Engineer: The target is a nucleoside diphosphate kinase regulator from Phenylobacterium sp.: MTIQSKPKTAALPPVYVAEADYERLSDLARVFHTPGAELLADELARAIVVGPRKAPRDFVRLGSRVTWRDETSGRTHTAEIVGPDTADIDRDRLSVISPVGAALIGLRPGATLAWAMPDGRPRAVRVESVGAAVG

The starting minibinder is: MSMSKREKIAEELIPLLHEVLFGDPMPADSPEDQEYILNQIEKTLNYIKENIKYLEPELVKYTLEKLEKVYKFIKRKMKENQ

Co-folded model of the target and the binder:
């Protein structure tokens, strides 16, 4: 549970961000004006920034190939998490500034992040597995 | 230093395209979300058509390529539900 204890329920999952990724993610969150970029900014505000020797092995990063369950639809998806410039959902490249991409960044397998869409509908994703991008 | 008409038109295209690429409904599991994205694609195409003479050809090409990729994805998802 964070010291900033804003939730009235169970603590949010930890969000890990590699030192090497922090500035780029921060810039993306600042430059884009979408709900996903806003979510990314919120997560970065509470992120645990980790160096290469202290990082958990399996948290979602830019370049990760993630399998996740959308808890609203019950569907399972797999995609590479990428920056907006290389996003291509038809090739399973999901942008980190999309709401789902932002929600996944920094999570480990087994973690679930829930958030409210702009229209008030709840949404949640659960990370099933994290791997490196193929290639 | 005010923005030119061409610059203003290009800047107004950006949020239309971003709603298709990075909007709340993606990856569009429900028929309602699928229809929303198709409508947003149409809105973006209409904006391009109405403003074609003010838009740089490379920006139009880029935008059309991105829209086509999302369109193909959505049509594929719609066929999976039928």

Where do they meet?

Analyst: The target offers hydrophobic side chains, including Phe32, Ile89, Ile97 and Met117, among charged ones such as Asp88, Asp90, Arg121 and Arg123. The binder faces them with three helices and the loop after helix 1. All structures and binding outcomes here are computed, not measured.

Engineer: The first round changes binder Phe73 to Arg, in helix 3, where it packs against target Ile89 and Asp90. What happens?

Analyst: Predicted affinity is far lower, with no reliable pose. A charged side chain probably cannot replace the ring's hydrophobic contact with Ile89.

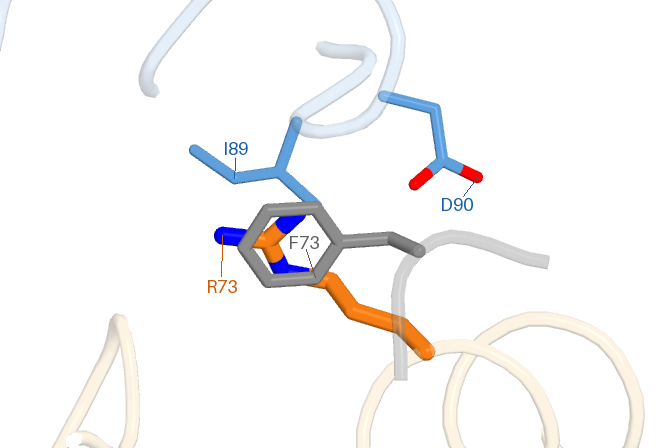
Phe73 to Arg near Ile89 and Asp90, with the old side chain gray, the new one orange and target residues blue. Throughout, dashed lines are the polar contacts of just the one model drawn; the text goes by what most predictions agree on, which may be fewer bonds.

Engineer: What about Arg76 to Ile? That helix 3 arginine forms a salt bridge with target Asp90.

Analyst: It is expected to reduce affinity sharply, and the placement becomes uncertain. Isoleucine cannot pair with a carboxylate, so the bridge likely matters.

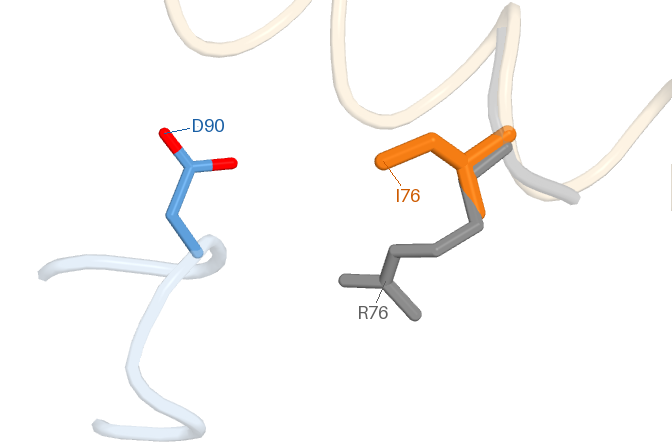
Arg76 to Ile beside target Asp90.

Engineer: Next come Asp29 to Glu and Phe73 to Trp. Besides Phe73's packing, this involves the loop's Asp29, which hydrogen-bonds to target Ser73 and His77 and lies against Arg75, near Asp70.

Analyst: The pair is predicted to diminish binding greatly, leaving no trustworthy pose. Both side chains grow, and either might overfill its space.

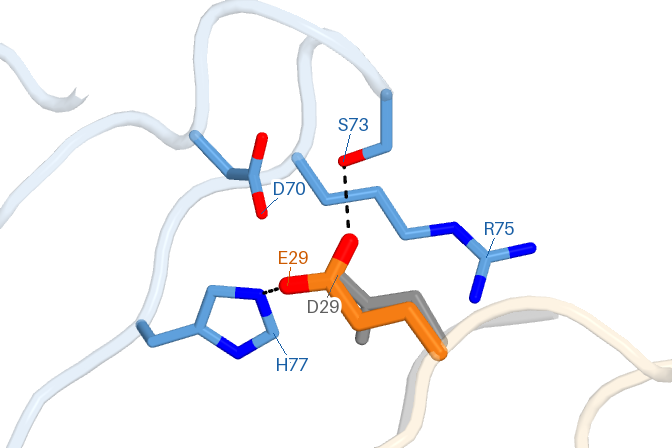
Asp29 to Glu among target Asp70, Ser73, Arg75 and His77.

Engineer: And Val70 to Phe, Phe73 to Leu and Glu80 to Ala, all in helix 3? Val70 grazes target Ile89, which Phe73 covers, and Glu80 has no lasting contact.

Analyst: Predicted affinity is much lower, and the binder has no settled position. Packing around Ile89 may be disrupted, but no single mutation can be blamed.

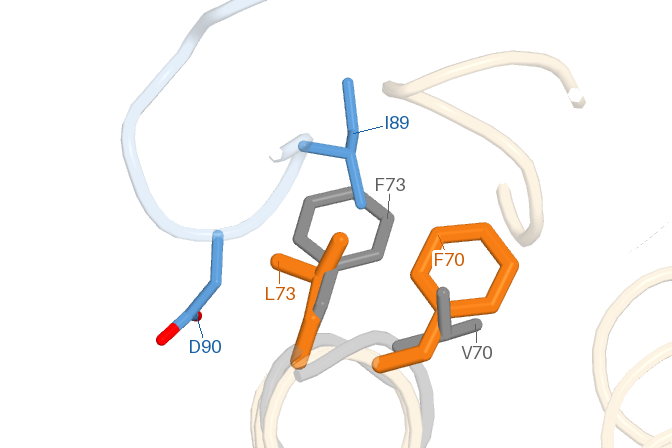
Phe73 to Leu and Val70 to Phe, overlaid on the parent pose by target Ile89 and Asp90.

Engineer: Take Asp33 to Glu with Val70 to Ile. Asp33, in helix 2, pairs with target Arg121, while Val70 brushes Ile89.

Analyst: Together they are expected to reduce affinity. Glu33 loses the bridge and sits near target Asp70, suggesting repulsion, while Ile70 adds little contact. The starting design remains the parent sequence.

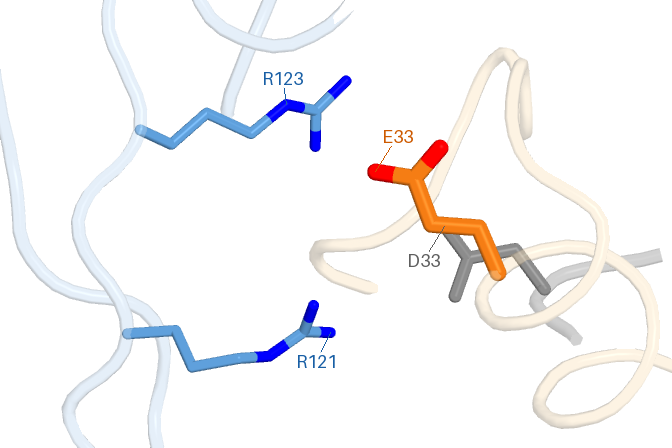
Asp33 to Glu near target Arg121 and Arg123.

Engineer: Now Asp24 to Val, Asp29 to Tyr and Arg76 to Lys. Loop residue Asp24 touches target Pro35, Met117 and Pro118, and its backbone bonds to Arg123. The others make the polar contacts already described.

Analyst: These are predicted to diminish binding severely, with no dependable pose. Three contact points change at once, so the cause is unresolved.

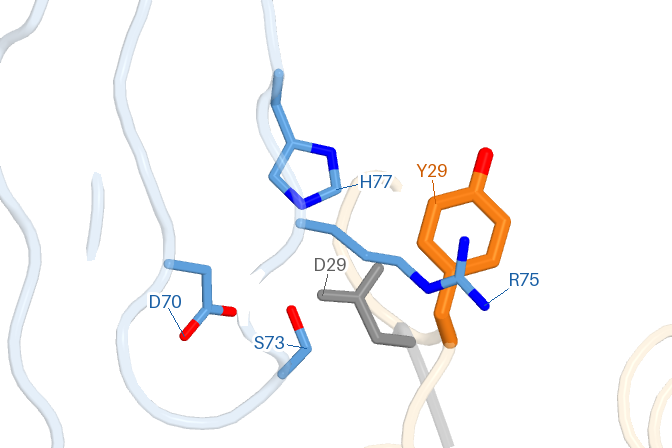
Asp29 to Tyr among target Asp70, Ser73, Arg75 and His77.

Engineer: How does Asp24 to His fare, given those same contacts?

Analyst: Predicted affinity is higher, and this becomes the parent sequence. His24 only skims target Ser98, Pro99 and Met117, but binder Pro25 now packs on Met117 and Arg123, and binder Asp33 gains a bridge to Arg123. Removing a charge from largely nonpolar surroundings may let the loop resettle.

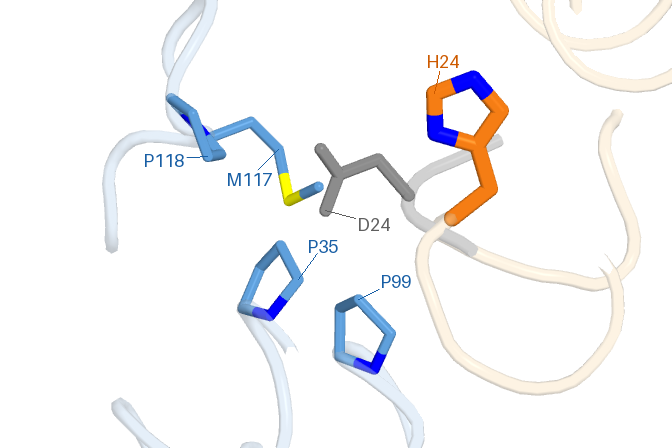
Asp24 to His near target Pro35, Pro99, Met117 and Pro118.

Engineer: What of Glu19 to Met in helix 1 and Glu32 to Asp in helix 2? They lightly touch target Pro35 and Arg121, respectively.

Analyst: Predicted affinity is about the same. Met19 packs on Pro35 and Asp32 bridges to Arg121, yet these contacts bring no evident gain. Neither mutation is kept.

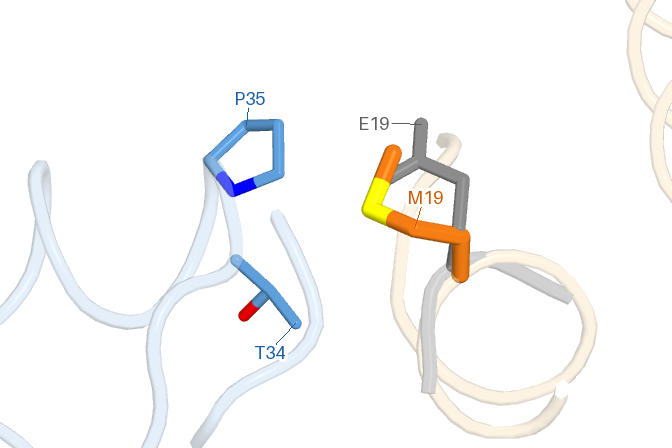
Glu19 to Met beside target Thr34 and Pro35.

Engineer: And Asn81 to Gln? It ends helix 3, just reaching target Arg75.

Analyst: It is expected to leave affinity essentially unchanged, so the parent sequence stands. Glutamine lies more fully against Arg75, but this peripheral contact seems unimportant.

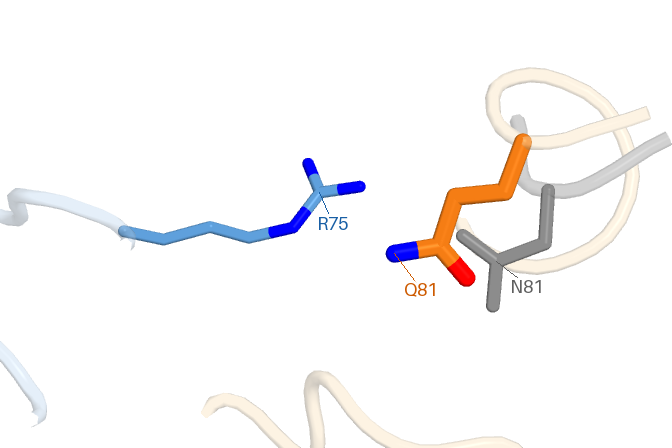
Asn81 to Gln beside target Arg75.

Engineer: Then His24 to Leu, replacing those faint contacts with target Ser98, Pro99 and Met117?

Analyst: That is predicted to boost binding and is carried forward. Leu24 itself hardly meets the target, while binder Pro15 and His18 gain contacts with target His33. The benefit may be indirect, through a shift in how the binder sits.

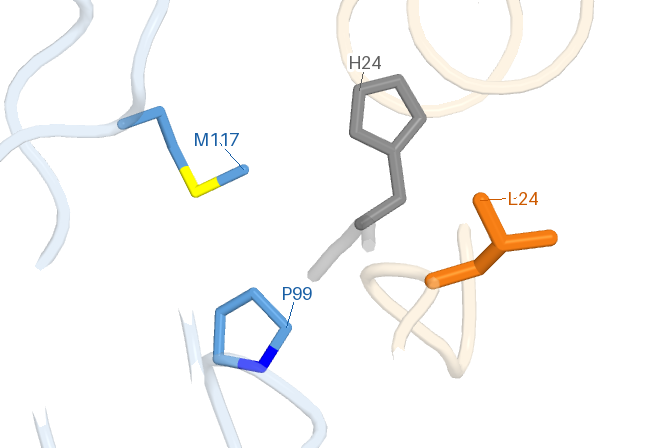
His24 to Leu near target Pro99 and Met117.

Engineer: Consider His18 to Ile and Tyr36 to Arg. In helix 1, His18 packs on target Phe32 and His33 and bonds to the latter's backbone. In helix 2, Tyr36 rests on target Met117.

Analyst: The combination is expected to enhance affinity, and both enter the parent sequence. Ile18 keeps the Phe32 contact. Arg36 bridges to target Asp119, despite nearby Arg121 and Arg123, and binder Glu32 now pairs with Arg121. Nonpolar packing or charge pairing could each be responsible.

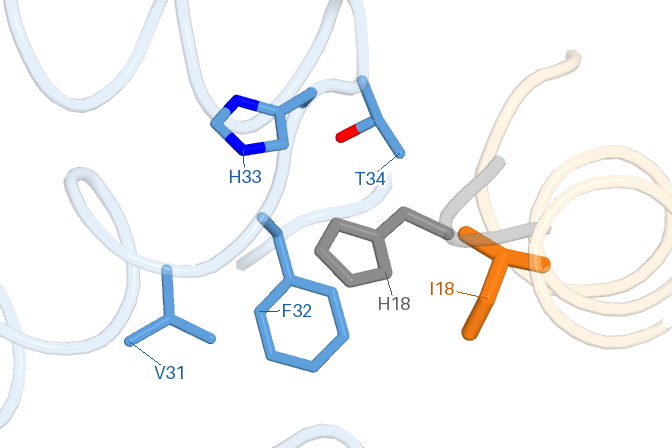
His18 to Ile near target Val31, Phe32, His33 and Thr34.

Engineer: What follows from Pro25 to Ile, Met26 to Pro and Asn81 to Ser? The loop residues pack on target Arg123 and Ile89, respectively, and Asn81 grazes Arg75.

Analyst: Predicted affinity is far lower, with no credible pose. Moving a proline could reshape the loop and cost the Ile89 contact, though the mutations cannot be separated.

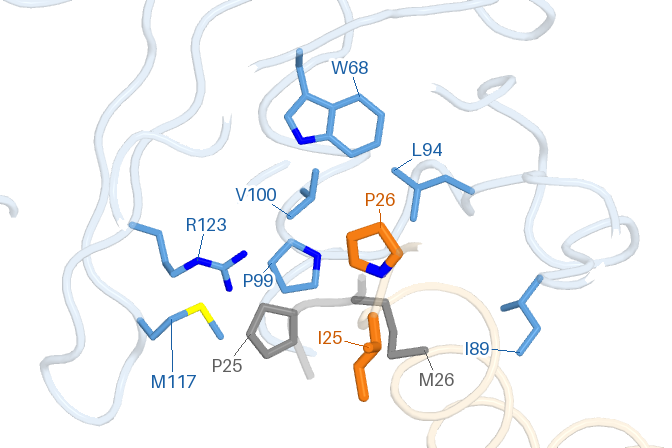
Met26 to Pro and Pro25 to Ile near target Trp68, Ile89, Met117 and Arg123.

Engineer: And Asp33 to Tyr? The aspartate now bridges target Arg121 and Arg123.

Analyst: This is predicted to diminish binding drastically, and the pose is unresolved. Alongside the glutamate round, it suggests the arginines favor a short acidic side chain.

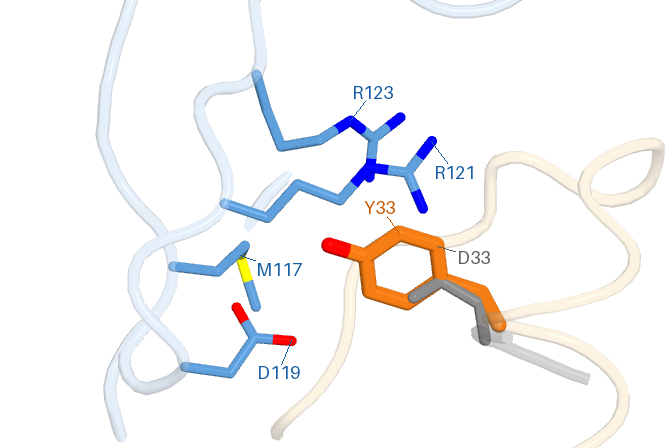
Asp33 to Tyr near target Met117, Asp119, Arg121 and Arg123.

Engineer: Next, Pro27 to Ala and Asp29 to Asn. Pro27 sits against target Trp68 and His77, and Asp29 still bonds to target Ser73 and His77.

Analyst: They are expected to reduce affinity greatly, and no clear placement emerges. Losing proline's rigidity and packing, or aspartate's charge, could explain it.

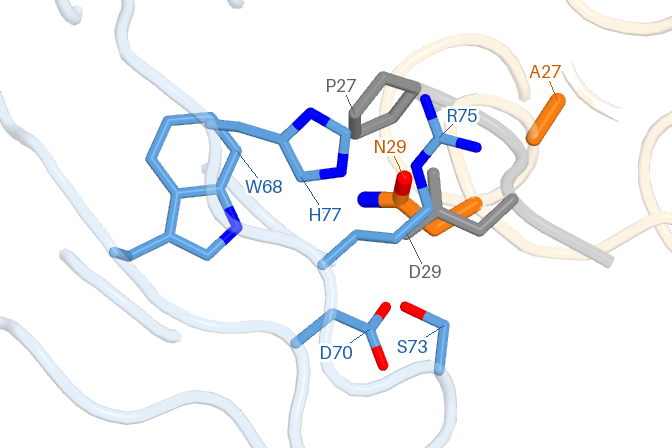
Asp29 to Asn and Pro27 to Ala, overlaid on the parent pose by target Trp68, Ser73, Arg75 and His77.

Engineer: How about Ser30 to Glu and Glu32 to Thr? The loop's Ser30 brushes target Arg121, Glu32's salt-bridge partner.

Analyst: Predicted affinity barely moves, and neither is retained. Glu30 packs on target Thr72 and Thr32 hydrogen-bonds to Arg121, perhaps offsetting the lost bridge.

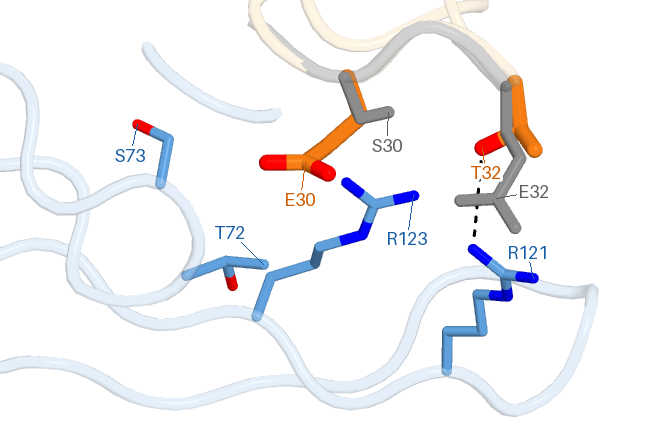
Glu32 to Thr and Ser30 to Glu near target Thr72, Ser73, Arg121 and Arg123.

Engineer: And Phe22 to Met with Glu32 to Ala? Phe22, in helix 1, nestles against target Pro84, Ala87, Ser95 and Ile97, while Glu32 pairs with Arg121.

Analyst: Predicted affinity is much lower, without a convincing pose. Flexible methionine may fill the ring's site poorly, but alanine also forfeits any polar bond to Arg121.

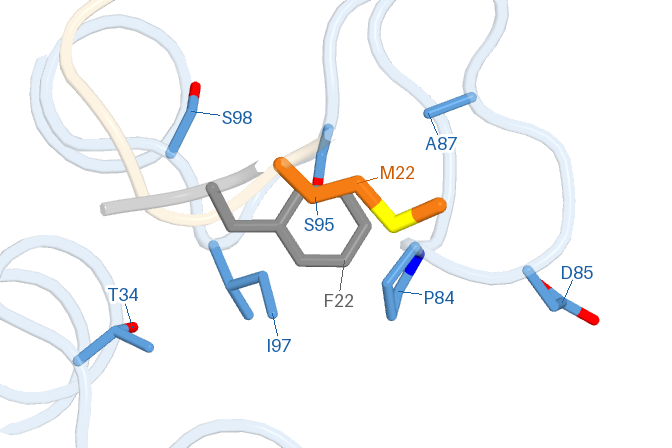
Phe22 to Met near target Pro84, Ala87, Ser95 and Ile97.

Engineer: What about Leu24 to Phe, Ser30 to Leu and Asn81 to Gln? They make only glancing contacts, with target Pro99, Arg121 and Arg75, respectively.

Analyst: The trio is predicted to boost binding, and all three are kept. Leu30 packs on target Thr72 and Ser73, while Phe24 and Gln81 stay at the margins. Gln81 alone was neutral earlier, so the gain plausibly comes from position 24, position 30 or both.

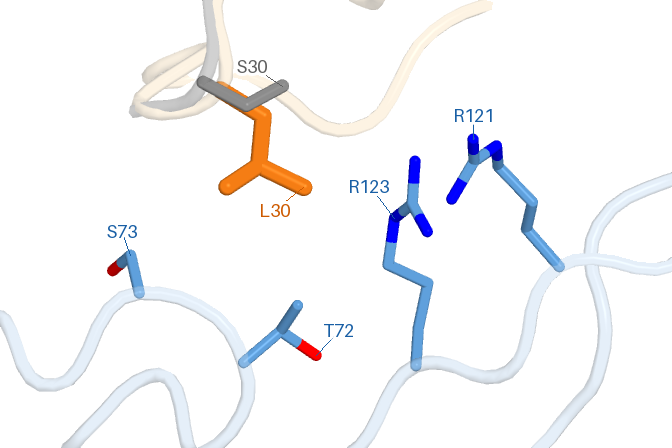
Ser30 to Leu near target Thr72, Ser73, Arg121 and Arg123.

Engineer: Which design is best overall?

Analyst: That one, with a confidently modelled interface and predicted affinity far higher than at the start: MSMSKREKIAEELIPLLIEVLFGFPMPADLPEDQERILNQIEKTLNYIKENIKYLEPELVKYTLEKLEKVYKFIKRKMKEQQ

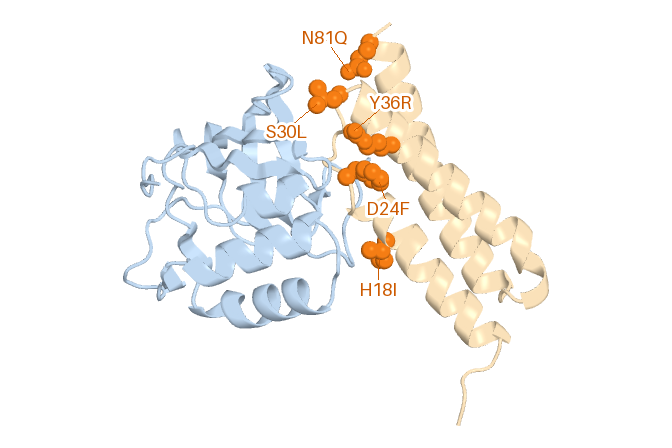
The final complex, target pale blue and binder pale orange, with side chains that differ from the start as orange spheres.

Engineer: So what does this target want from a binder?

Analyst: The predictions favor hydrophobic contacts flanked by matched charges. Single mutations give the clearest support to binder Phe73 on target Ile89, Arg76 against target Asp90, and Asp33 by the target's Arg121 and Arg123. They also favor an uncharged, preferably nonpolar residue at binder position 24.

Combined mutations more tentatively support Phe22 against target Ile97, Ile18 on target Phe32, Arg36 opposite target Asp119, and a polar residue at 32 facing target Arg121. In the loop, they favor keeping Pro25, Met26, Pro27 and the hydrogen-bonding Asp29, with Leu30 against target Thr72.

Avoid putting a charge at binder position 73, removing the charges at 33 or 76, or rearranging the loop's prolines. Extra contacts at the rim, as at position 81, need not raise predicted affinity.